Q: The target is a response regulator from Caulobacter.

Target sequence: MARILIVDDDELLRQVYASALDGAGHYTEEAEHGGRAIEKLERVAFDLVLIDLLMPVREGIETIMEVKRRWPSVKVIAVSAGAGRLHPGTLLDLASGLGADETLMKPASRDVLLTSVARQLRE

Starting minibinder: NSEEEELELELKEFLEIYNIIMDILKKRGFSEKEREDFKEMILKIFKKYMDEEYFEKFLKKIQ

A model of the two together, with the target as the first chain:
């Protein structure tokens, strides 16, 4: 059981992820952009942040780096479908190099999401 | 040609992302040594995904 913050500008996708994580017994909160995510992290302790890199990519990167700097014990899973002409692996590898604990390619199935969250919460 | 045009557009996107990251590092007060370490990591990643000729063009543009 964990408190998880879902950061994505796609409301429908946030609801899909929240439903999956709630069904697994986690508490979830949502943020539509990085600034809102930081506000929530300042008020409530989270165990994990699930963050979309395309919010846009500058804000996604900044949020990952800020979360790992200010709350180094908070696990970060970065997700991305890719940007423009770049292979999705480019952004995912960058996120990992900048501090993300795990990366997922969008769309992430329910099983993939839950498995990755469980893995990060055990570490 | 069409393939070359796509590679030029891709190069511009790599440059944009590189510049975004380096700007973030600078504004957050990372030291020159720390920024160089991040640059090395970024270059390793980009080399993996870029056409070899265009990676060399990229290197020239960021000097």
């Amino acid at each position: 059981m964990a408190r998880i913050l879902i950061v994505d500008d796609d409301e429908l996708l946030r609801q899909v992820y929240a439903s999956a994580l709630d069904g697994a017994g986690h508490y979830t909160e949502e943020a539509e952009h990085g600034g809102r995510a930081i506000e929530k992290l300042e008020r409530v302790a989270f165990d994990l942040v699930l963050i979309d890199l395309l919010m846009p990519v500058r804000e996604g990167i900044e949020t990952i780096m800020e979360v790992k700097r200010r709350w180094p014990s908070v696990k970060v899973i970065a997700v991305s479908a890719g940007a423009g002409r770049l292979h999705p692996g480019t952004l995912l590898d960058l996120a990992s190099g900048l501090g993300a604990d795990e990366t997922l390619m969008k769309p992430a199935s329910r099983d993939v999401l839950l498995t990755s969250v469980a893995r990060q919460l055990r570490e | 040609n069409s393939e070359e045009e796509e590679l030029e557009l891709e190069l511009k996107e790599f440059l944009e992302i590189y510049n975004i990251i380096m700007d973030i590092l600078k504004k957050r007060g990372f030291s020159e040594k720390e920024r160089e370490d991040f640059k090395e990591m970024i270059l390793k990643i980009f080399k993996k995904y870029m056409d070899e000729e265009y990676f060399e063009k990229f290197l020239k543009k960021i000097q």

All structures and binding effects here are computed estimates that experiments would need to confirm.

The first candidate is Ile42Leu/Lys48Tyr, in the binder's second helix. Ile42 packs against target Leu94, and Lys48 forms a salt bridge with target Asp93. Is this predicted to reduce binding?

A: Yes, sharply. Leu42 only grazes Leu94, Tyr48 finds no lasting partner, and binder Ile45 and Phe46 also lose Leu94. The lost charge pair and looser packing probably both matter.

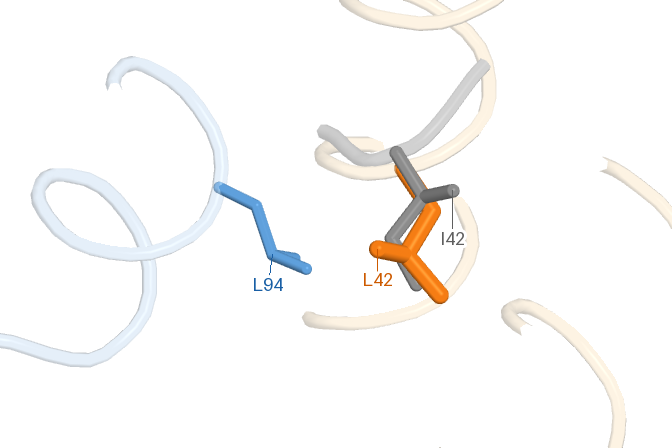
Ile42Leu beside target Leu94, with the old side chain gray, the new one orange and target residues blue. Each close-up shows one of several predicted models, with close polar atoms joined by dashes; the text follows the consensus of the predictions, so the two can differ.

Q: In the first helix, Glu13 lies against target Gly84, Arg85 and Leu86, holding Arg85 by a salt bridge and a backbone hydrogen bond. Asp23 pairs with target Arg58. Would Glu13Tyr/Asp23Gln be expected to bind less well than the baseline?

A: Yes, much less well. Tyr13 touches only Leu86, and Gln23 hydrogen-bonds to Arg58. Neutral side chains seem poor replacements for acids facing these arginines.

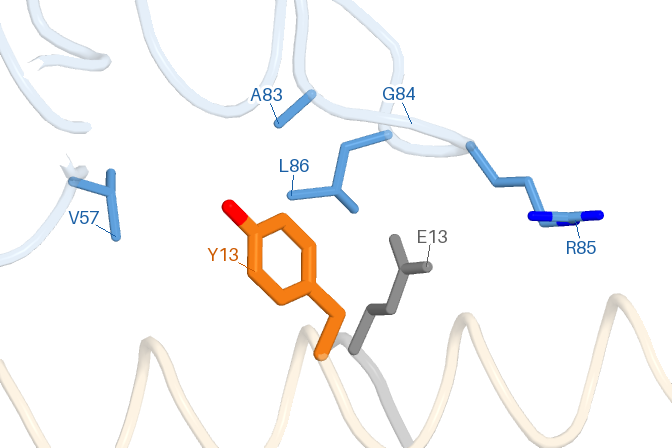
Glu13Tyr with target Gly84, Arg85 and Leu86.

Q: In the second helix, Phe38 rests on target Leu98, and Ile45 on target Asp93 and Leu94. Is predicted binding stronger or weaker with Phe38Tyr/Ile45Phe?

A: Far weaker. Both new residues keep the same partners, so the contacts don't explain it. A ring may be too bulky at 45.

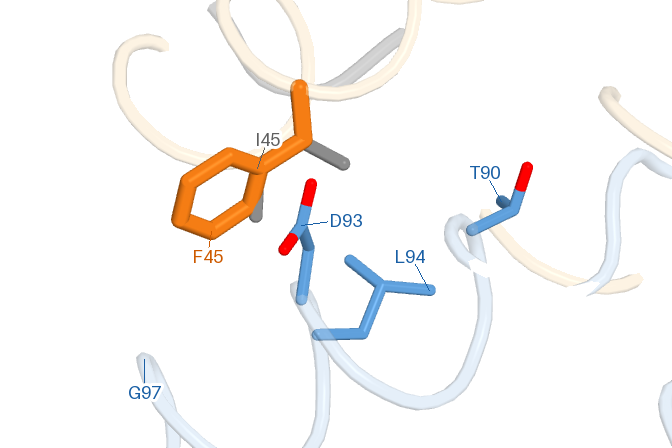
Ile45Phe with target Thr90, Asp93, Leu94 and Gly97.

Q: Arg28, late in the first helix, pairs with target Glu66. Tyr49, in the second, covers target His87, Gly89, Thr90 and Asp93, hydrogen-bonding to the last. Can Arg28Tyr/Tyr49His out-bind the baseline in the predictions?

A: No, it falls short. Tyr28 trades the salt bridge for hydrogen bonds to target Glu62 and Glu66. His49 bonds to Thr90 and Asp93 but leaves His87, and binder Phe30 loses target Met65. The new bonds apparently don't repay these losses.

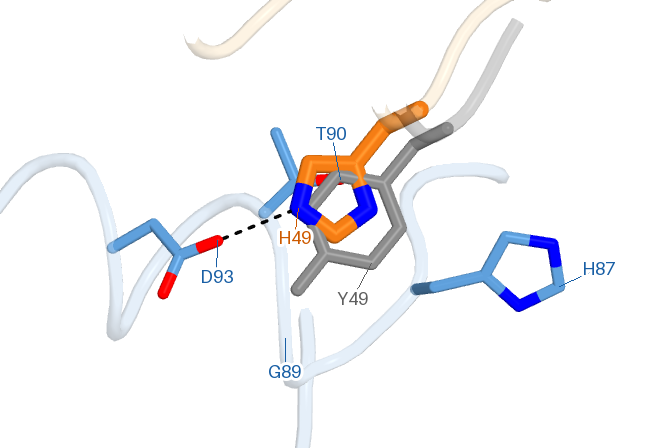
Tyr49His with target His87, Gly89, Thr90 and Asp93.

Q: Glu6, early in the first helix, forms a salt bridge with target Arg85, while Tyr49's hydroxyl can bond to target Asp93. Does Glu6Asp/Tyr49Phe lose predicted affinity?

A: Yes, affinity is lost. Asp6 keeps its bridge, but binder Glu13 loses its own to Arg85. Phe49 retains the ring packing except at Asp93, which it cannot hydrogen-bond. Either loss could contribute.

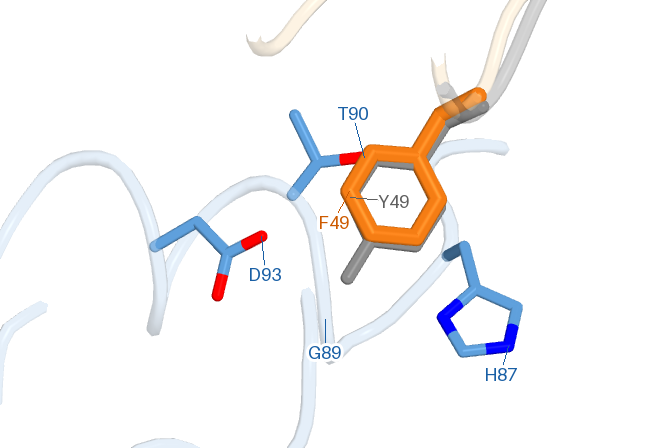
Tyr49Phe with target His87, Gly89, Thr90 and Asp93.

Q: Phe14, in the first helix, sits on target Leu86, and Tyr49 spans the target from His87 to Asp93. Is Phe14Leu/Tyr49Asn predicted to be affinity-enhancing, affinity-reducing or affinity-neutral?

A: Strongly affinity-reducing. Leu14 still meets Leu86. Asn49 bonds to Asp93 but packs only against target Thr90, and binder Glu13 again loses its salt bridge. A hydrogen bond without a ring's coverage may be insufficient at 49.

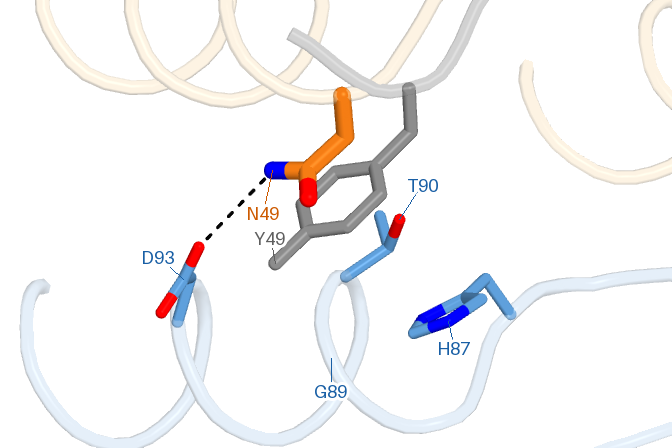
Tyr49Asn with target His87, Gly89, Thr90 and Asp93.

Q: Phe14Tyr/Arg28Phe alters the ring on target Leu86 and the arginine paired with target Glu66. Does it reduce modelled binding?

A: No, it increases it, and this becomes the baseline. Tyr14 keeps Leu86 and hydrogen-bonds to target Thr90. Phe28 lies across target Glu62, Met65, Glu66 and Arg69, while binder Lys27 gains a bridge to Glu62. Covering Met65 and the carbon stretches of those charged side chains may outweigh the lost salt bridge, though Tyr14 could share the credit.

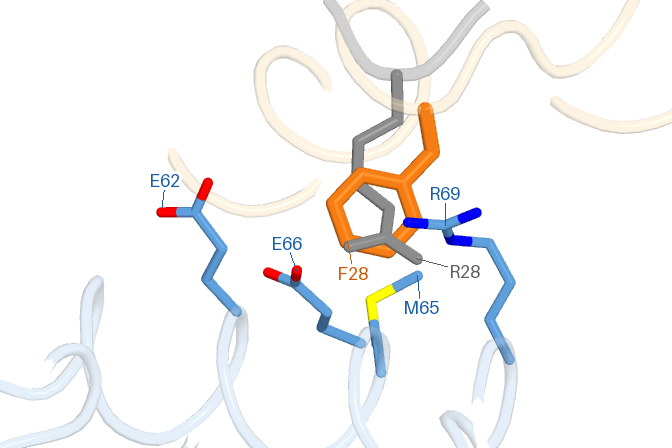
Arg28Phe with target Glu62, Met65, Glu66 and Arg69.

Q: Phe38 still rests on target Leu98, and Tyr49 on the patch from target His87 to Asp93. Would Phe38Tyr/Tyr49His be expected to bind less well than the new baseline?

A: No, about as well, so the baseline stays. Tyr38 keeps Leu98, and His49 hydrogen-bonds to His87 and Asp93 while retaining most of the packing. Both changes seem tolerable here, casting suspicion on their earlier partners, Phe45 and Tyr28, although the background differs.

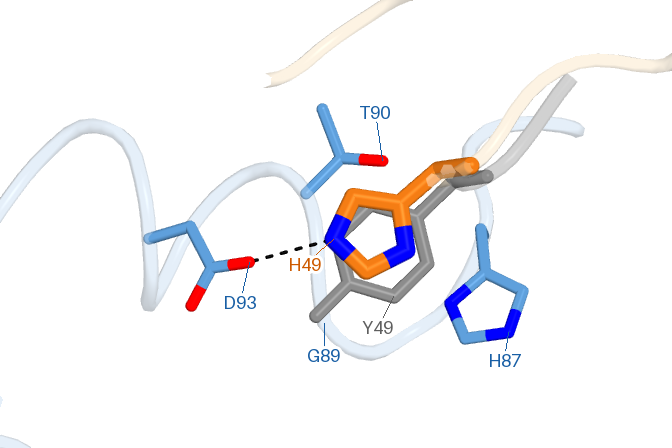
Tyr49His with target His87, Gly89, Thr90 and Asp93.

Q: Ile42 touches target Leu94, and Ile45 now contacts target Thr90, Asp93 and Leu94. Which word fits the predicted binding of Ile42Met/Ile45Gln, stronger or weaker?

A: Weaker, by a wide margin. Met42 keeps Leu94, but Gln45 touches only Asp93, and binder Met41 leaves target Gly97 and Leu98. A polar amide probably suits this largely nonpolar patch poorly.

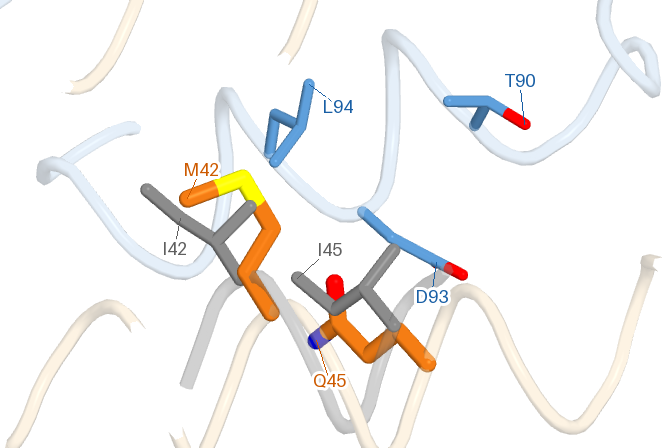
Ile45Gln and Ile42Met with target Thr90, Asp93 and Leu94.

Q: In the first helix, Glu10 leans on target Arg85, and Glu13 binds that residue's charge and backbone. Is Glu10Trp/Glu13Asn predicted to out-bind the baseline?

A: No, it falls short. Trp10 packs against Arg85 and Asn13 preserves the backbone hydrogen bond, but the salt bridge is gone. Removing negative charge around this arginine is the likely cost.

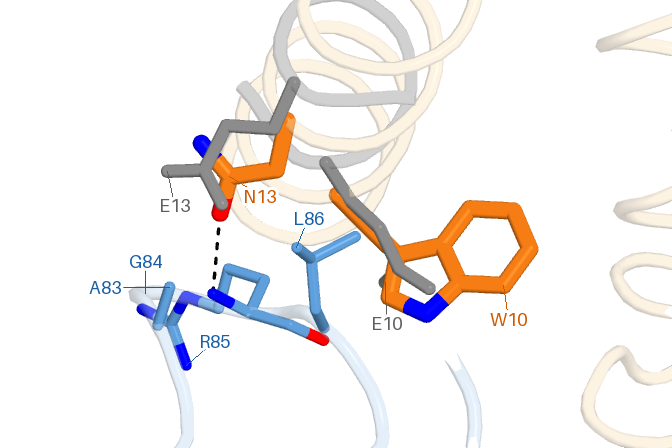
Glu13Asn and Glu10Trp with target Ala83, Gly84, Arg85 and Leu86.

Q: Further along that helix, Ile21 nestles among target Ile61, Leu94 and Leu98, and Lys27 pairs with target Glu62. Does Ile21Glu/Lys27Leu lose computed affinity?

A: Yes, a great deal. Glu21 loses Leu94, and Leu27 hardly reaches target Arg58 or Glu62. Placing a charge among hydrophobic residues is probably costly, and a salt bridge disappears too.

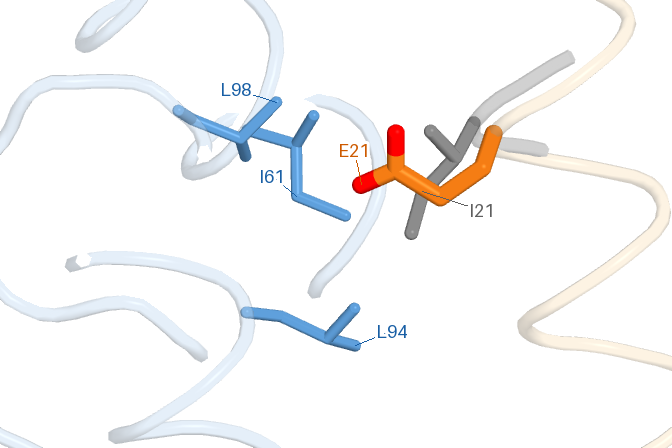
Ile21Glu with target Ile61, Leu94 and Leu98.

Q: Leu9, in the first helix, packs against target Arg85, and Ile45 against target Thr90, Asp93 and Leu94. How is Leu9Tyr/Ile45Ala predicted to rate: affinity-enhancing, reducing or neutral?

A: Markedly affinity-reducing. Tyr9 only brushes Arg85, and binder Glu13 loses its salt bridge. Ala45 scarcely reaches Asp93 and Leu94, suggesting that a methyl group leaves this site underfilled.

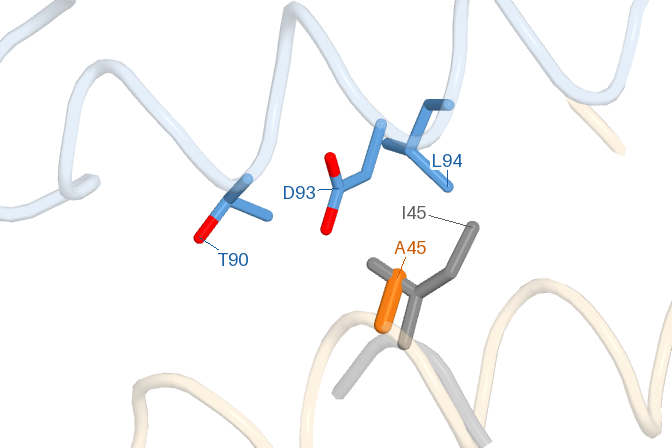
Ile45Ala with target Thr90, Asp93 and Leu94.

Q: Leu9 and Glu10 both lie against target Arg85. Is Leu9Tyr/Glu10Asp expected to reduce binding?

A: Yes, it reduces it. Both new residues touch Arg85, and Asp10 forms a salt bridge, but binder Glu13 loses its own. That happens in both Tyr9 candidates, so the ring may disturb the arginine's position.

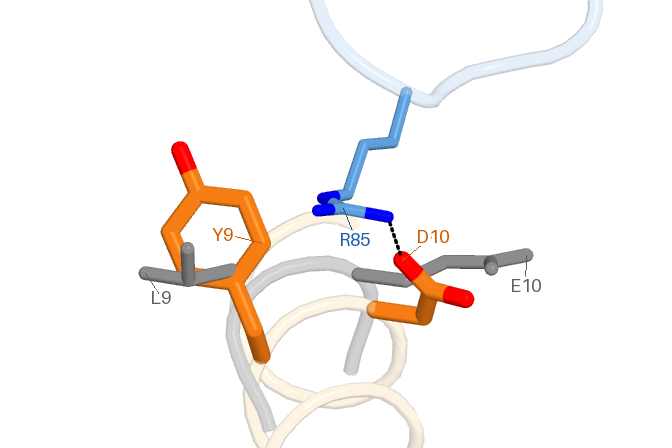
Glu10Asp and Leu9Tyr with target Arg85.

Q: Lys27Arg/Ile45Val changes the partner of target Glu62 and the residue on target Thr90, Asp93 and Leu94. Would its modelled binding fall below the baseline's?

A: No, it is about the same, and the baseline is kept. Arg27 maintains the bridge, though near the positive target Arg58. Val45 keeps isoleucine's partners, plausibly because it is also branched and nonpolar.

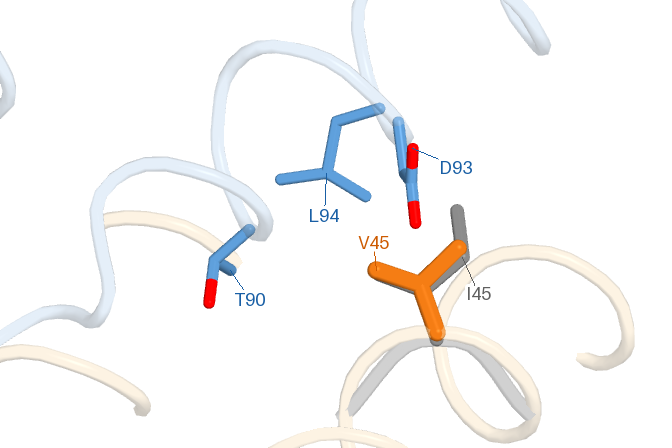
Ile45Val with target Thr90, Asp93 and Leu94.

Q: Phe28 covers target Glu62, Met65, Glu66 and Arg69, and Ile45 sits against target Thr90, Asp93 and Leu94. Stronger or weaker predicted binding for Phe28Arg/Ile45Asp?

A: Much weaker. Arg28 regains the Glu66 bridge but gives up the packing and lies near Arg69. Asp45 leaves Thr90 and Leu94 and faces Asp93. Like charges probably repel at both sites.

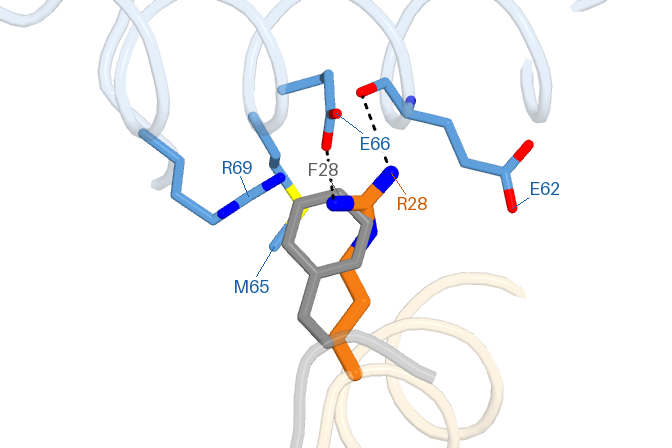
Phe28Arg with target Glu62, Met65, Glu66 and Arg69.

Q: In the first helix, Ser2 has no lasting target contact, and Ile17 touches target Val57 and Leu86. Can Ser2Thr/Ile17Leu beat the baseline's computed binding?

A: No, it ties and isn't carried forward. Thr2 also lacks a steady partner. Leu17 exchanges Val57 for target Leu91 and Leu94, while binder Ile21 and Ile24 lose some packing. The gains and losses seem to cancel.

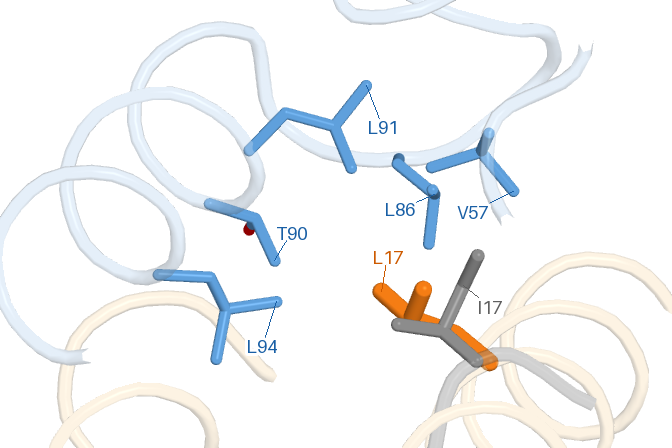
Ile17Leu with target Val57, Leu86, Thr90, Leu91 and Leu94.

Q: Leu25, in the first helix, only skims target Met65, while Ile45 contacts target Thr90, Asp93 and Leu94. Does Leu25Ile/Ile45Arg give up predicted affinity?

A: Yes, heavily. Ile25 remains marginal. Arg45 packs against Asp93 and Leu94 and hydrogen-bonds to Asp93's backbone, but loses Thr90 and forms no salt bridge. A long, charged side chain seems a poor fit here.

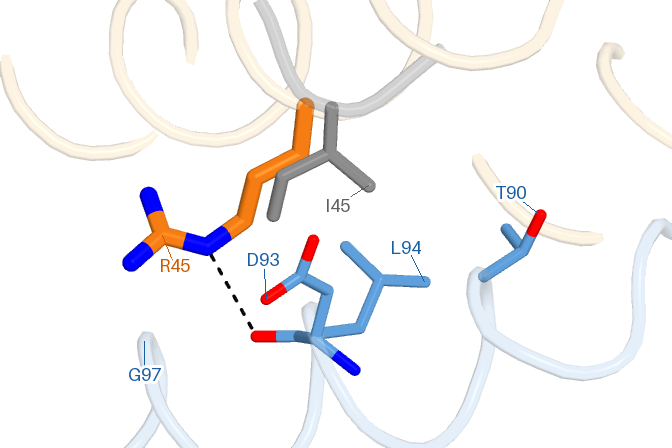
Ile45Arg with target Thr90, Asp93, Leu94 and Gly97.

Q: Ile24, in the first helix, packs against target Ile61, Glu62 and Met65, and Ile45 against target Thr90, Asp93 and Leu94. Is the predicted effect of Ile24Leu/Ile45Val enhancing, reducing or neutral?

A: Affinity-enhancing, so it becomes the baseline. Leu24 keeps those contacts and adds target Arg58, although binder Phe30 loses Met65. Val45 holds the same partners. Since Val45 earlier featured in a tie, Leu24's wider reach is the likelier cause, but neither change appears alone.

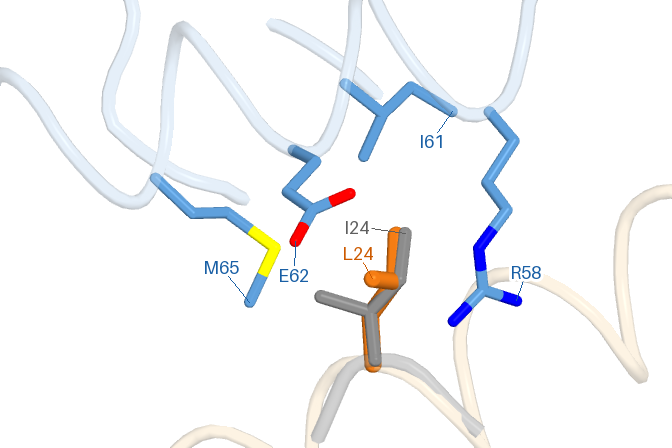
Ile24Leu with target Arg58, Ile61, Glu62 and Met65.

Q: Which design is best overall?

A: That last candidate, carrying Phe14Tyr/Ile24Leu/Arg28Phe/Ile45Val. It is predicted to bind better than the starting design, with a confidently modelled interface.

Final sequence: NSEEEELELELKEYLEIYNIIMDLLKKFGFSEKEREDFKEMILKVFKKYMDEEYFEKFLKKIQ

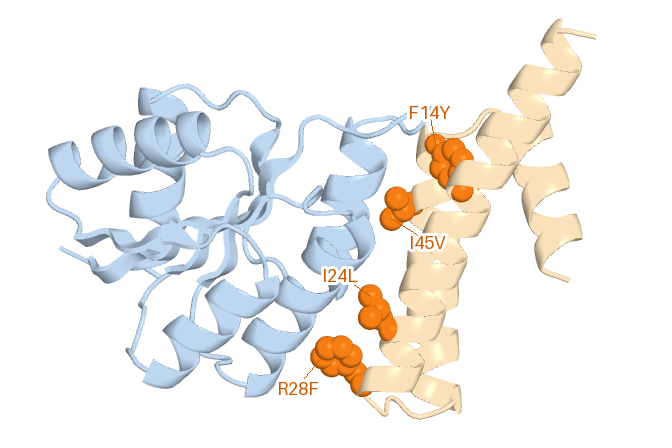
The final complex, with the target pale blue, the binder pale orange and the changed side chains as orange spheres.

Q: What does this target want from a binder?

A: The predictions favor a nonpolar center with well-matched polar edges, though paired changes make each position's role an inference. Binder Ile17, Ile21, Leu24, Phe38, Met41, Ile42 and Phe46 cover the hydrophobic surface around target Ile61, Leu86, Leu94 and Leu98. Position 45 suits valine or isoleucine; every candidate with a tiny, aromatic, polar or charged residue there fares far worse.

Rings are favored around that center: tyrosine at 14 on target Leu86, phenylalanine at 28 over target Met65, and at 49 one that can hydrogen-bond to target Asp93, either tyrosine or, in the right background, histidine.

At the edges, the predictions favor keeping binder Glu6 and Glu13 against target Arg85, Asp23 against target Arg58, a positive residue at 27 against target Glu62, and Lys48 against target Asp93. They disfavor burying a charge at 21, placing an acid beside target Asp93, and disturbing the salt bridge between binder Glu13 and target Arg85.